# Antibody substitutions against an Arm DNA-binding domain-containing protein

The target was an Arm DNA-binding domain-containing protein from Paenibacillaceae.

Target sequence: MIPRRDESIFTSCQVLKINDKGVLQIMEETTQGERINRPITPQDWKDIEKKLHDFYDRVELICDGYYVSLVLRRYGQFRNVIAVYVNGVIEGKWWIEDCEERRRFFCPRTKDMMTKKDKADLKKISKKMLKEMEAKSKYTHYEPYWSSFRLLKSHLIKNNKVIEMVVTNANE

Starting Fv, numbered sequentially along each chain: VH: QVQLQQSGAELSKPGASVKMSCKASGYGLNYFRMHWIKQRPGQGLEWIGYILAGRGKTEYNQNFKDKATLTADKSSSTAYMELSSLTSEDSAVYYCARWGVPPSYWGQGTTLTVSS VL: DIQLTQSPSSLAVSAGDNVTMSCKSSQSFFFKPLEFHFLAWYQQKPGQSPKLLIYWATDRASGVPDRFTGSGSGTDFTLTISRVQVEDLAIYYCHQSFLPHTFGGGTKLEIK

In silico complex, binder last:
């Protein structure tokens, strides 16, 4: 019996593109090559940083199995930020509920709920009590964008064990 | 060329279970959520939940936590929904959909009829 | 628990008319960092699955005619259809994707 021929799998490359309004969209493309993931290199990080100076480019990574898209976006009139899309979306509940996605990919900001006066007053009573209350008065929330590529890179490396480039085999 | 092809109509009895399928072609299930939506005759749309197969992650509408079970077979690019302990309230058209950033893709729907 | 209230529940108009329908929510969906709302509009023609018309409150999906306009902010959103055509006979649903997903009850548009 002749073995069955493997069915040809032309996987449409689902590419996230920026439309005319600067909005991220999924565009369907058919490719002849397979999508190949490979470990990220130091040179890749340099290339990513250069690429993120273009509003209409984006970078696609696989971070511990998450499909991550990095996109330069305008924030207000005078700032640019790097937005992070996870599996094709930014989900509103990631702002209000603790979840793996926001810890891995959003920019953490910690606020101290004690004022300088609060700390000074408590220190007069007990240095031990001040130290304990300081530890309990900190609150972390997450912003869905990054102002610094260097901090974003650091955060991704710290919080993801395997980071891969999505590479289409274009050679031969 | 993305298509979501759902399984055919189902006729079931109260108390039984049913499992319907949604085959995705033109994209892989690993990286994008597959949503399931219920529409009872003459009524609106109700979100059931999603599966993100590559992460083994599911999320359910509270109203469906004890009713629906979402699974997927990555090798066949097929998502499944099983509905248990069927009642007449479960008679509806059920859609699978991929949405988030545009475009959105919807299956053609699977009609479930639960009759005694 | 986010509620979406659509009004009117139905309306009937003549071809060529302009129509407006409303979706009101119990909570804002504004995502300030990227300046969009987590609100979409869907069209469902008889016997068909829903089709995306508008996402992020105002942005038309690919292939949607420009006579469909989404507007609004905060908690009040509007779909406007100018020069209504016979093929616009459908039920129109709003949908929020902020926490996690809710659909409005729909507005049925009939063409006299």
């Amino acid at each position: 019996m002749i073995p069955r021929r493997d069915e040809s799998i032309f996987t449409s490359c689902q590419v996230l593109k920026i439309n005319d309004k600067g909005v991220l969209q999924i565009m369907e493309e058919t490719t002849q090559g397979e999508r190949i993931n490979r470990p990220i290199t130091p040179q890749d990080w340099k290339d990513i940083e250069k690429k993120l100076h273009d509003f209409y480019d984006r970078v696609e990574l696989i971070c511990d199995g998450y499909y991550v898209s990095l996109v330069l976006r305008r924030y207000g009139q005078f700032r640019n930020v790097i937005a992070v899309y996870v599996n094709g979306v930014i989900e509103g509940k990631w702002w209000i509920e603790d979840c793996e996605e926001r810890r891995r990919f959003f920019c953490p900001r910690t606020k101290d709920m004690m004022t300088k006066k609060d700390k000074a007053d408590l220190k007069k009573i007990s240095k031990k009590m001040l130290k304990e209350m300081e530890a309990k008065s900190k609150y972390t929330h997450y912003e869905p964008y990054w102002s610094s590529f260097r901090l974003l890179k650091s955060h991704l490396i710290k919080n993801n064990k395997v980071i891969e480039m999505v590479v289409t085999n274009a050679n031969e | 060329q993305v298509q979501l092809q759902q399984s055919g109509a189902e006729l079931s009895k109260p108390g039984a279970s049913v499992k319907m399928s949604c085959k995705a072609s033109g994209y892989g299930l690993n990286y994008f959520r597959m949503h399931w939506i219920k529409q009872r005759p003459g009524q609106g749309l109700e979100w059931i939940g999603y599966i993100l197969a590559g992460r083994g992650k599911t999320e359910y509408n509270q109203n469906f936590k004890d009713k629906a079970t979402l699974t997927a077979d990555k090798s066949s690019s097929t998502a499944y929904m099983e509905l248990s302990s069927l009642t007449s309230e479960d008679s509806a058209v059920y859609y699978c959909a991929r949405w988030g950033v545009p475009p959105s893709y919807w299956g053609q729907g699977t009609t479930l009829t639960v009759s005694s | 628990d986010i509620q979406l209230t659509q009004s009117p529940s139905s309306l009937a108009v003549s071809a060529g008319d302009n129509v407006t329908m409303s979706c009101k929510s119990s909570q804002s969906f504004f995502f300030k960092p990227l300046e969009f709302h987590f609100l979409a509009w869907y069209q469902q023609k008889p016997g068909q699955s829903p089709k995306l018309l508008i996402y992020w409150a105002t942005d038309r999906a690919s292939g949607v005619p420009d006579r469909f306009t989404g507007s609004g902010s905060g908690t009040d959103f509007t779909l406007t259809i100018s020069r209504v055509q016979v093929e616009d006979l459908a039920i129109y649903y709003c949908h929020q994707s902020f926490l996690p997903h809710t659909f409005g009850g729909g507005t049925k548009l009939e063409i006299k």

All structures and substitution effects described here were computed predictions, not measurements.

## The VH loops

Step 1 put arginine in place of VH Gly28, glutamine in place of VH Asn30 and threonine in place of VH Val101. Predicted binding was improved, and this became the reference. Where glycine had made no steady contact, VH Arg28 lay against target Arg35 and hydrogen-bonded to its backbone and to Asn37. VH Gln30 stayed unengaged, while VH Thr101 kept valine's contacts with target Leu24, Ile26 and Gly88. Arginine's reach was a plausible explanation, though untested alone.

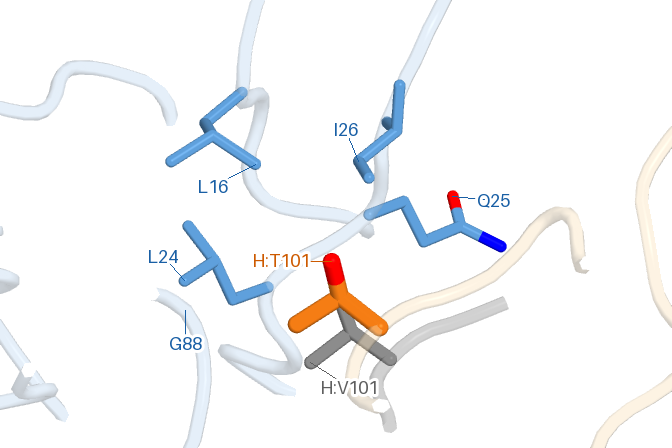
Threonine in place of VH Val101 near target Leu24, Ile26 and Gly88, with the old side chain gray, the new orange and target residues blue. Throughout, dashed lines are the polar contacts of just the one model drawn; some don't hold up in repeat predictions, and the text doesn't count them.

In step 2, proline in place of VH Tyr27 was predicted to be strongly deleterious and was dropped. Tyrosine had only grazed target Gln14. Proline met target Arg35, but neighboring VH Arg28 lost its bond to target Asn37, suggesting that position 27 helped shape the loop.

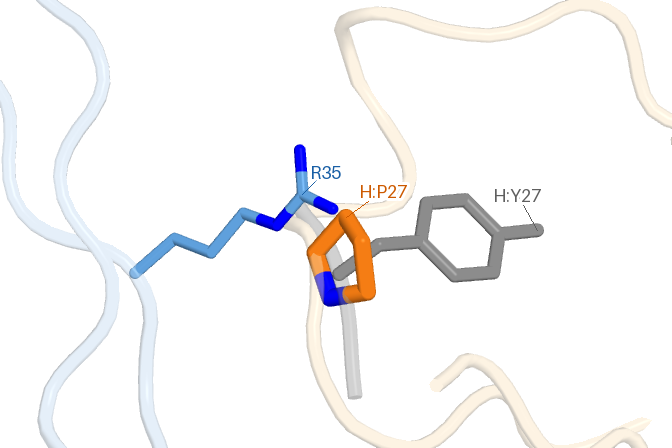
Proline in place of VH Tyr27 near target Arg35, with the old binder overlaid on the new pose.

Step 3 tried serine in place of VH Tyr27 and tyrosine in place of VL Phe98. The calculation disfavored the pair, leaving the reference intact. Serine made no steady contact, while VL Tyr98 kept target Gly92 and added Ile96 and a backbone bond to Lys93. The pose shifted, and VH Arg28 lost its bond to the target Arg35 backbone, again hinting at a supporting role for VH Tyr27.

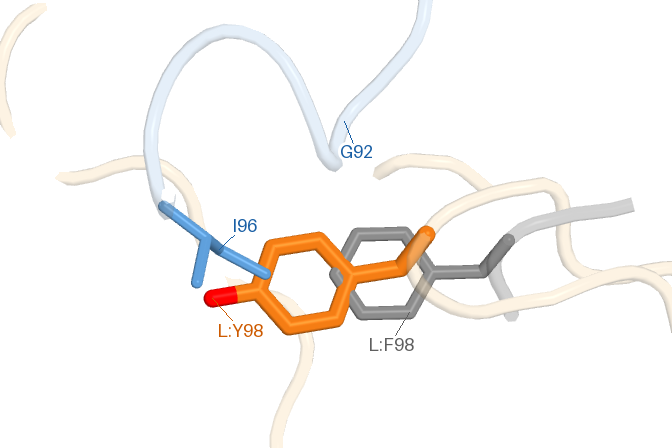
Tyrosine in place of VL Phe98 near target Gly92 and Ile96.

Histidine in place of VH Pro102, in step 4, was predicted to be beneficial and joined the reference. Proline's backbone bond with target Ile26 disappeared, and histidine found no steady partner. However, the Fv shifted, bringing VH Phe32 against target Gly88 and VL Pro33 and Leu34 against target Tyr145. Removing proline's constraint may have let the loops settle differently.

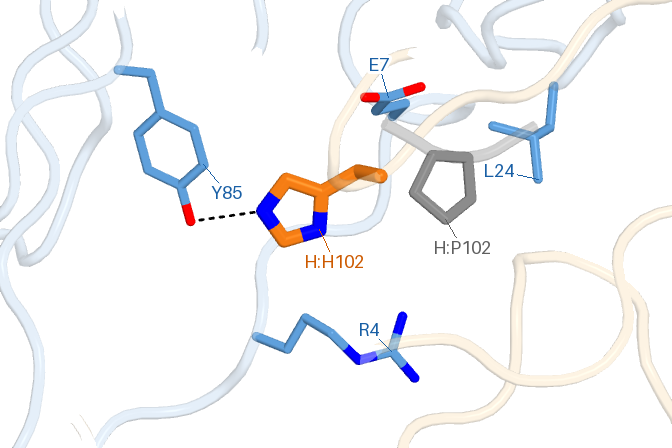
Histidine in place of VH Pro102 near target Arg4, Glu7, Leu24 and Tyr85.

## CDR-L1 and its VH partners

Step 5, threonine in place of VL Leu34, left predicted binding essentially unchanged and was not kept. Leucine had rested on target Tyr145. In a shifted pose, threonine also reached target Trp95, Glu143 and Pro144, but VH Arg55 lost a salt bridge to target Glu100, perhaps offsetting the gain.

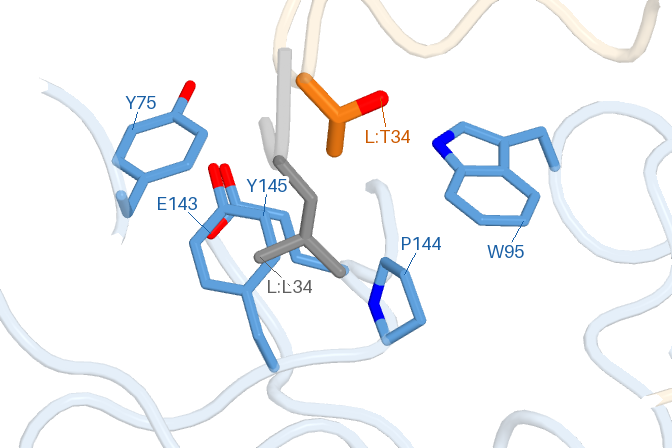
Threonine in place of VL Leu34 near target Trp95, Glu143, Pro144 and Tyr145, with the old binder overlaid on the new pose.

Step 6 introduced aspartate in place of VH Gly100 and arginine in place of VH Pro103. The calculation favored this pair, and the reference took both. Aspartate, like glycine, only brushed target Gly88 and Val89. Proline had lacked a steady contact, and arginine sat near the like-charged target Arg58. The pose moved, but the contacts did not explain the improvement.

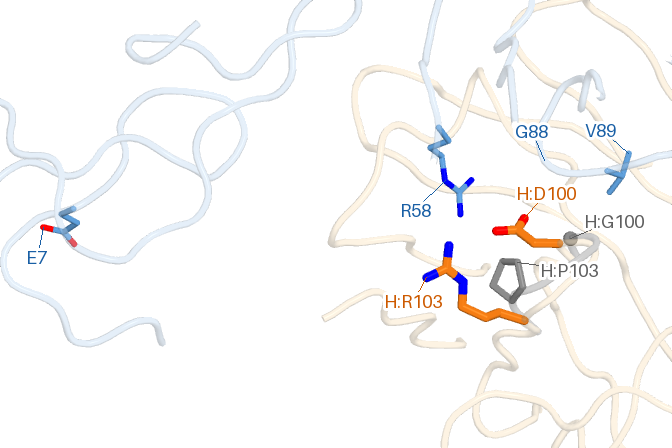
Aspartate in place of VH Gly100 and arginine in place of VH Pro103 near target Arg58, Gly88 and Val89.

For step 7, proline in place of VH Tyr31 accompanied tyrosine in place of VL Leu34. Predicted binding was sharply reduced, and both were discarded. VH Tyr31 had hydrogen-bonded to target Asn37 and covered Ile62, Gly65 and Tyr67, while VL Leu34 had lain on target Pro144 and Tyr145. The variant could not be placed reliably, so either the lost VH aromatic ring or the bulkier VL side chain could have been responsible.

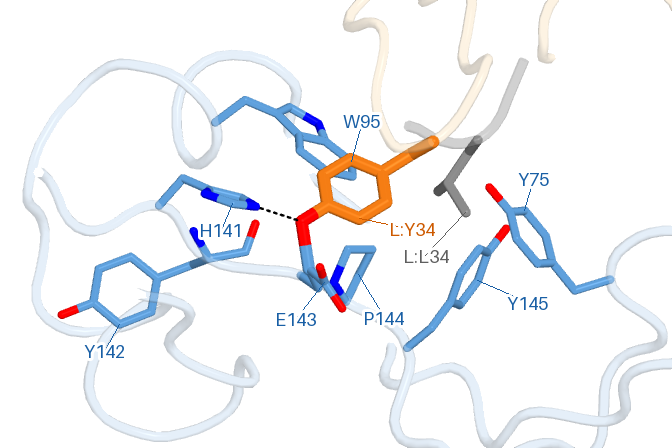
Tyrosine in place of VL Leu34 near target Trp95, Pro144 and Tyr145.

Step 8 combined glutamine in place of VH Arg33, threonine in place of VL Pro33 and isoleucine in place of VL Phe98. The set was predicted to be neutral and was not adopted. The VH salt bridge to target Glu91 became a hydrogen bond, and isoleucine only skimmed target Gly92, where phenylalanine had packed. Threonine retained target Pro144 and added a backbone bond to Tyr75, possibly compensating.

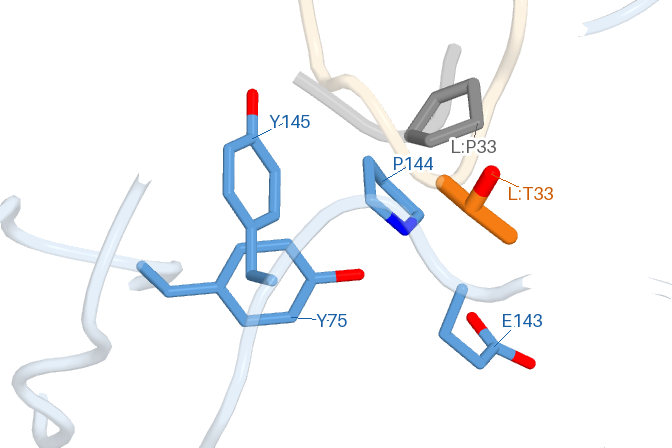
Threonine in place of VL Pro33 near target Tyr75 and Pro144.

## CDR-H3 and the surrounding loops

Glutamine in place of VH His102, in step 9, was predicted to be harmless, and the reference stood. Histidine had by then formed a hydrogen bond to target Tyr85. Glutamine made no steady contact, so that bond apparently contributed little.

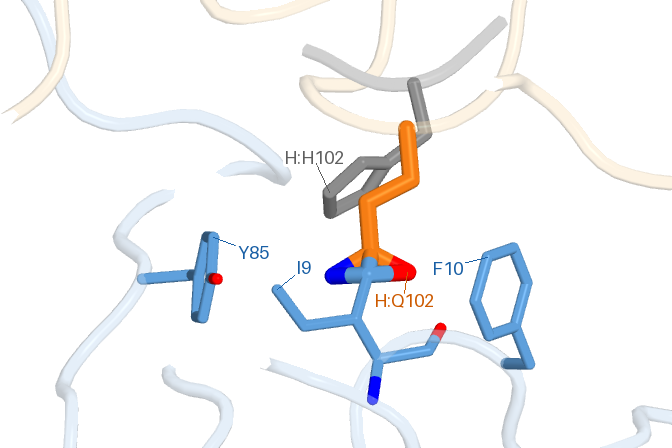
Glutamine in place of VH His102 near target Ile9, Phe10 and Tyr85.

Step 10 paired threonine in place of VH Tyr31 with valine in place of VL Phe31. They were predicted to be harmful and were set aside. Threonine kept target Tyr67 and gained a backbone bond to Asn87, but gave up Asn37, Ile62 and Gly65. Valine kept target Trp95 but lost Pro144. Shorter side chains probably covered these surfaces less well, though their effects were not separated.

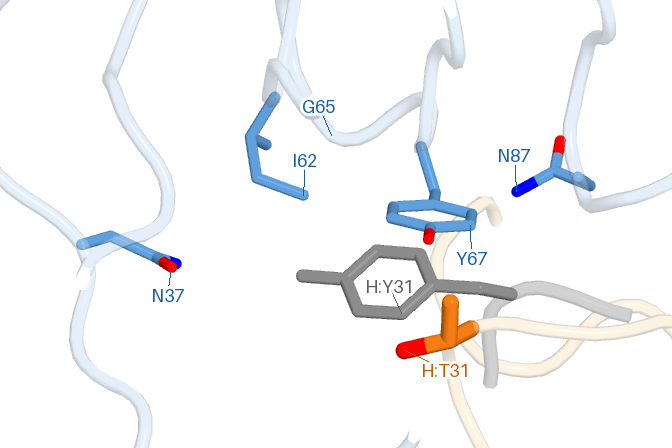
Threonine in place of VH Tyr31 near target Asn37, Ile62, Gly65, Tyr67 and Asn87.

With leucine in place of VH Trp99 and methionine in place of VH His102, step 11 improved predicted binding and became the reference. Leucine, like tryptophan, scarcely met target Val89. Methionine packed against target Tyr85 instead of hydrogen-bonding to it, a plausible match of flexible nonpolar chain and aromatic ring. As the pose shifted, VH Arg33 also bonded to the target Asn87 backbone. Neither substitution was tested alone.

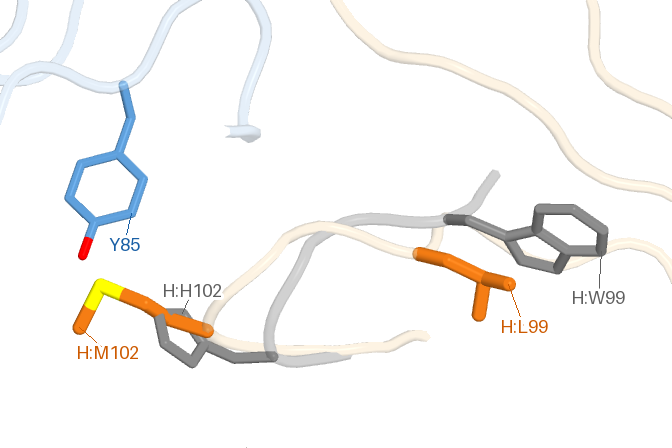
Leucine in place of VH Trp99 and methionine in place of VH His102 near target Tyr85.

Step 12 placed aspartate in place of VL Ser97 and alanine in place of VL Leu99. Predicted binding hardly changed, and neither was retained. VL position 97 still grazed target Gly92, while VL position 99 traded a glancing contact with target Ile96 for one with Lys93. Both seemed peripheral.

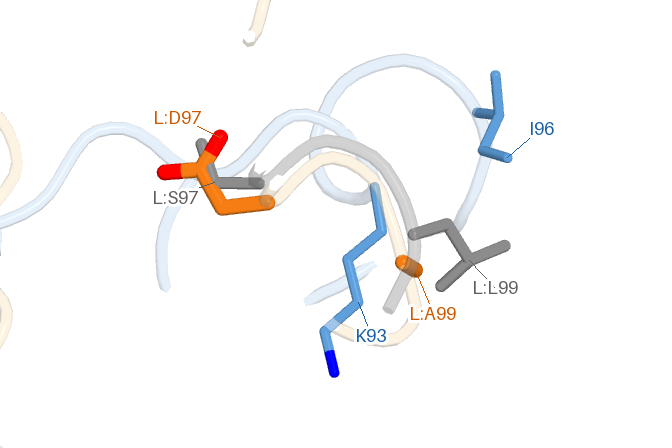
Aspartate in place of VL Ser97 and alanine in place of VL Leu99 near target Lys93 and Ile96.

In step 13, the calculation disfavored leucine in place of VH Asp100, so aspartate stayed. Leucine extended aspartate's contact with target Gly88 to Met27 and Glu28. Yet the Fv shifted, VH Thr101 and Met102 left target Tyr85, and VH Arg33 lost its bond to target Asn87. The new contacts apparently displaced more useful ones.

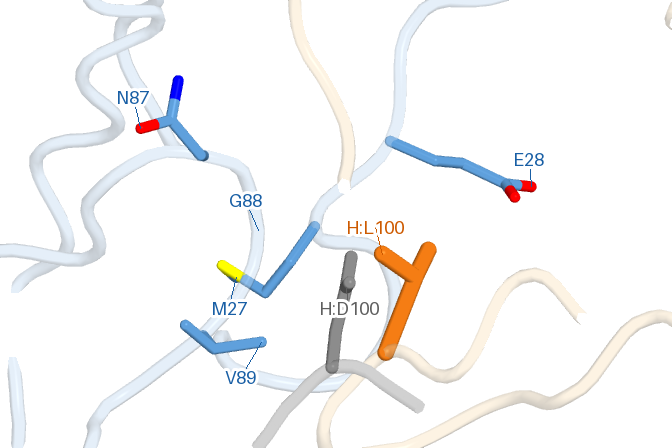
Leucine in place of VH Asp100 near target Met27, Glu28 and Gly88.

## The aromatic positions of CDR-L1 and CDR-H1

Step 14 used serine in place of VL Phe31 and valine in place of VL Leu99. The pair was predicted to be neutral and was not carried forward. Serine kept little of phenylalanine's contact with target Trp95. Valine settled against target Lys93, where leucine had only brushed Ile96, and VL Glu35 gained a hydrogen bond to target Tyr75. This tolerance made VH Tyr31 the likelier source of the loss in step 10.

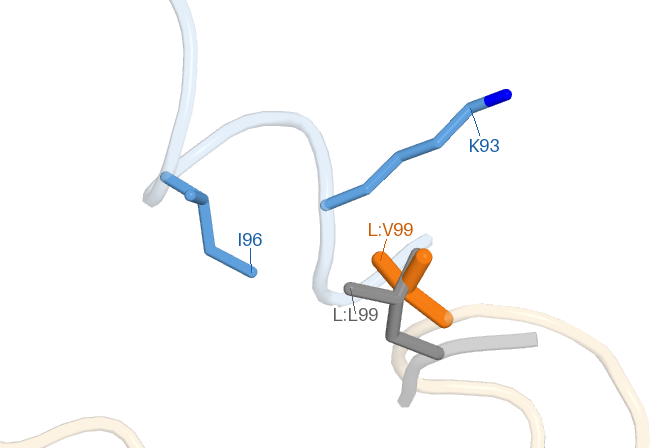
Valine in place of VL Leu99 near target Lys93 and Ile96.

Step 15, lysine in place of VH Phe32 with phenylalanine in place of VL Leu34, reduced predicted binding and was rejected. Lysine retained target Tyr67 but lost Asn87 and Gly88. The new VL ring kept target Pro144 and Tyr145 but exchanged Trp95 and Glu143 for Arg73, Tyr75, Ala83 and Ile90. The pose shifted, and VL Phe38 also left target Trp95. Either substitution could have disturbed the fit.

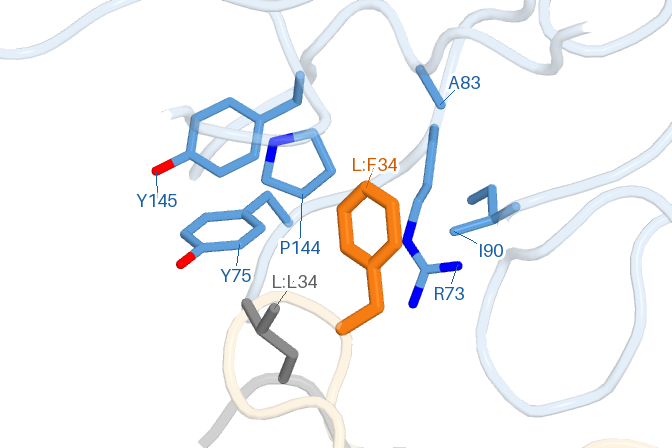
Phenylalanine in place of VL Leu34 near target Arg73, Tyr75, Ile90, Pro144 and Tyr145, with the old binder overlaid on the new pose.

## The resulting interface

The best design was the step 11 reference, with a confidently modelled interface and far better predicted binding than the start. It carried VH Arg28, Gln30, Leu99, Asp100, Thr101, Met102 and Arg103, with VL unchanged.

Final sequence: VH: QVQLQQSGAELSKPGASVKMSCKASGYRLQYFRMHWIKQRPGQGLEWIGYILAGRGKTEYNQNFKDKATLTADKSSSTAYMELSSLTSEDSAVYYCARLDTMRSYWGQGTTLTVSS VL: DIQLTQSPSSLAVSAGDNVTMSCKSSQSFFFKPLEFHFLAWYQQKPGQSPKLLIYWATDRASGVPDRFTGSGSGTDFTLTISRVQVEDLAIYYCHQSFLPHTFGGGTKLEIK

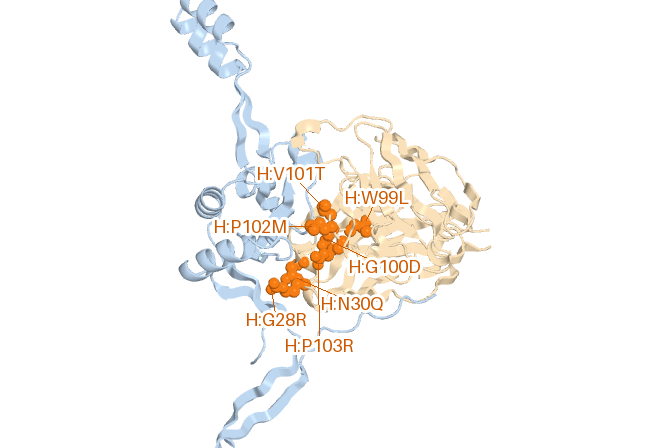
The final complex, with the target pale blue, the binder pale orange and side chains differing from the start as orange spheres.

The predictions favored a long hydrogen-bond donor at VH 28 for target Arg35 and Asn37, and aromatics at VH 31 and 32 over target Ile62, Tyr67, Asn87 and Gly88. In CDR-H3, they preferred aspartate to leucine at 100, with Thr101 and nonpolar Met102 against target Tyr85. VH Arg33 paired with target Glu91, although a design with glutamine there fared similarly. Hydrophobic VL Leu34, Phe36, Phe38 and Trp56 covered the target surface formed by Ile90, Trp95, Pro144 and Tyr145, while VL 31, 97 and 99 appeared tolerant.

The predictions argued most clearly against proline at VH 27 and leucine at VH 100. Less certainly, because those substitutions came in pairs, they argued against serine at VH 27, removing the rings at VH 31 or 32, and placing an aromatic at VL 34.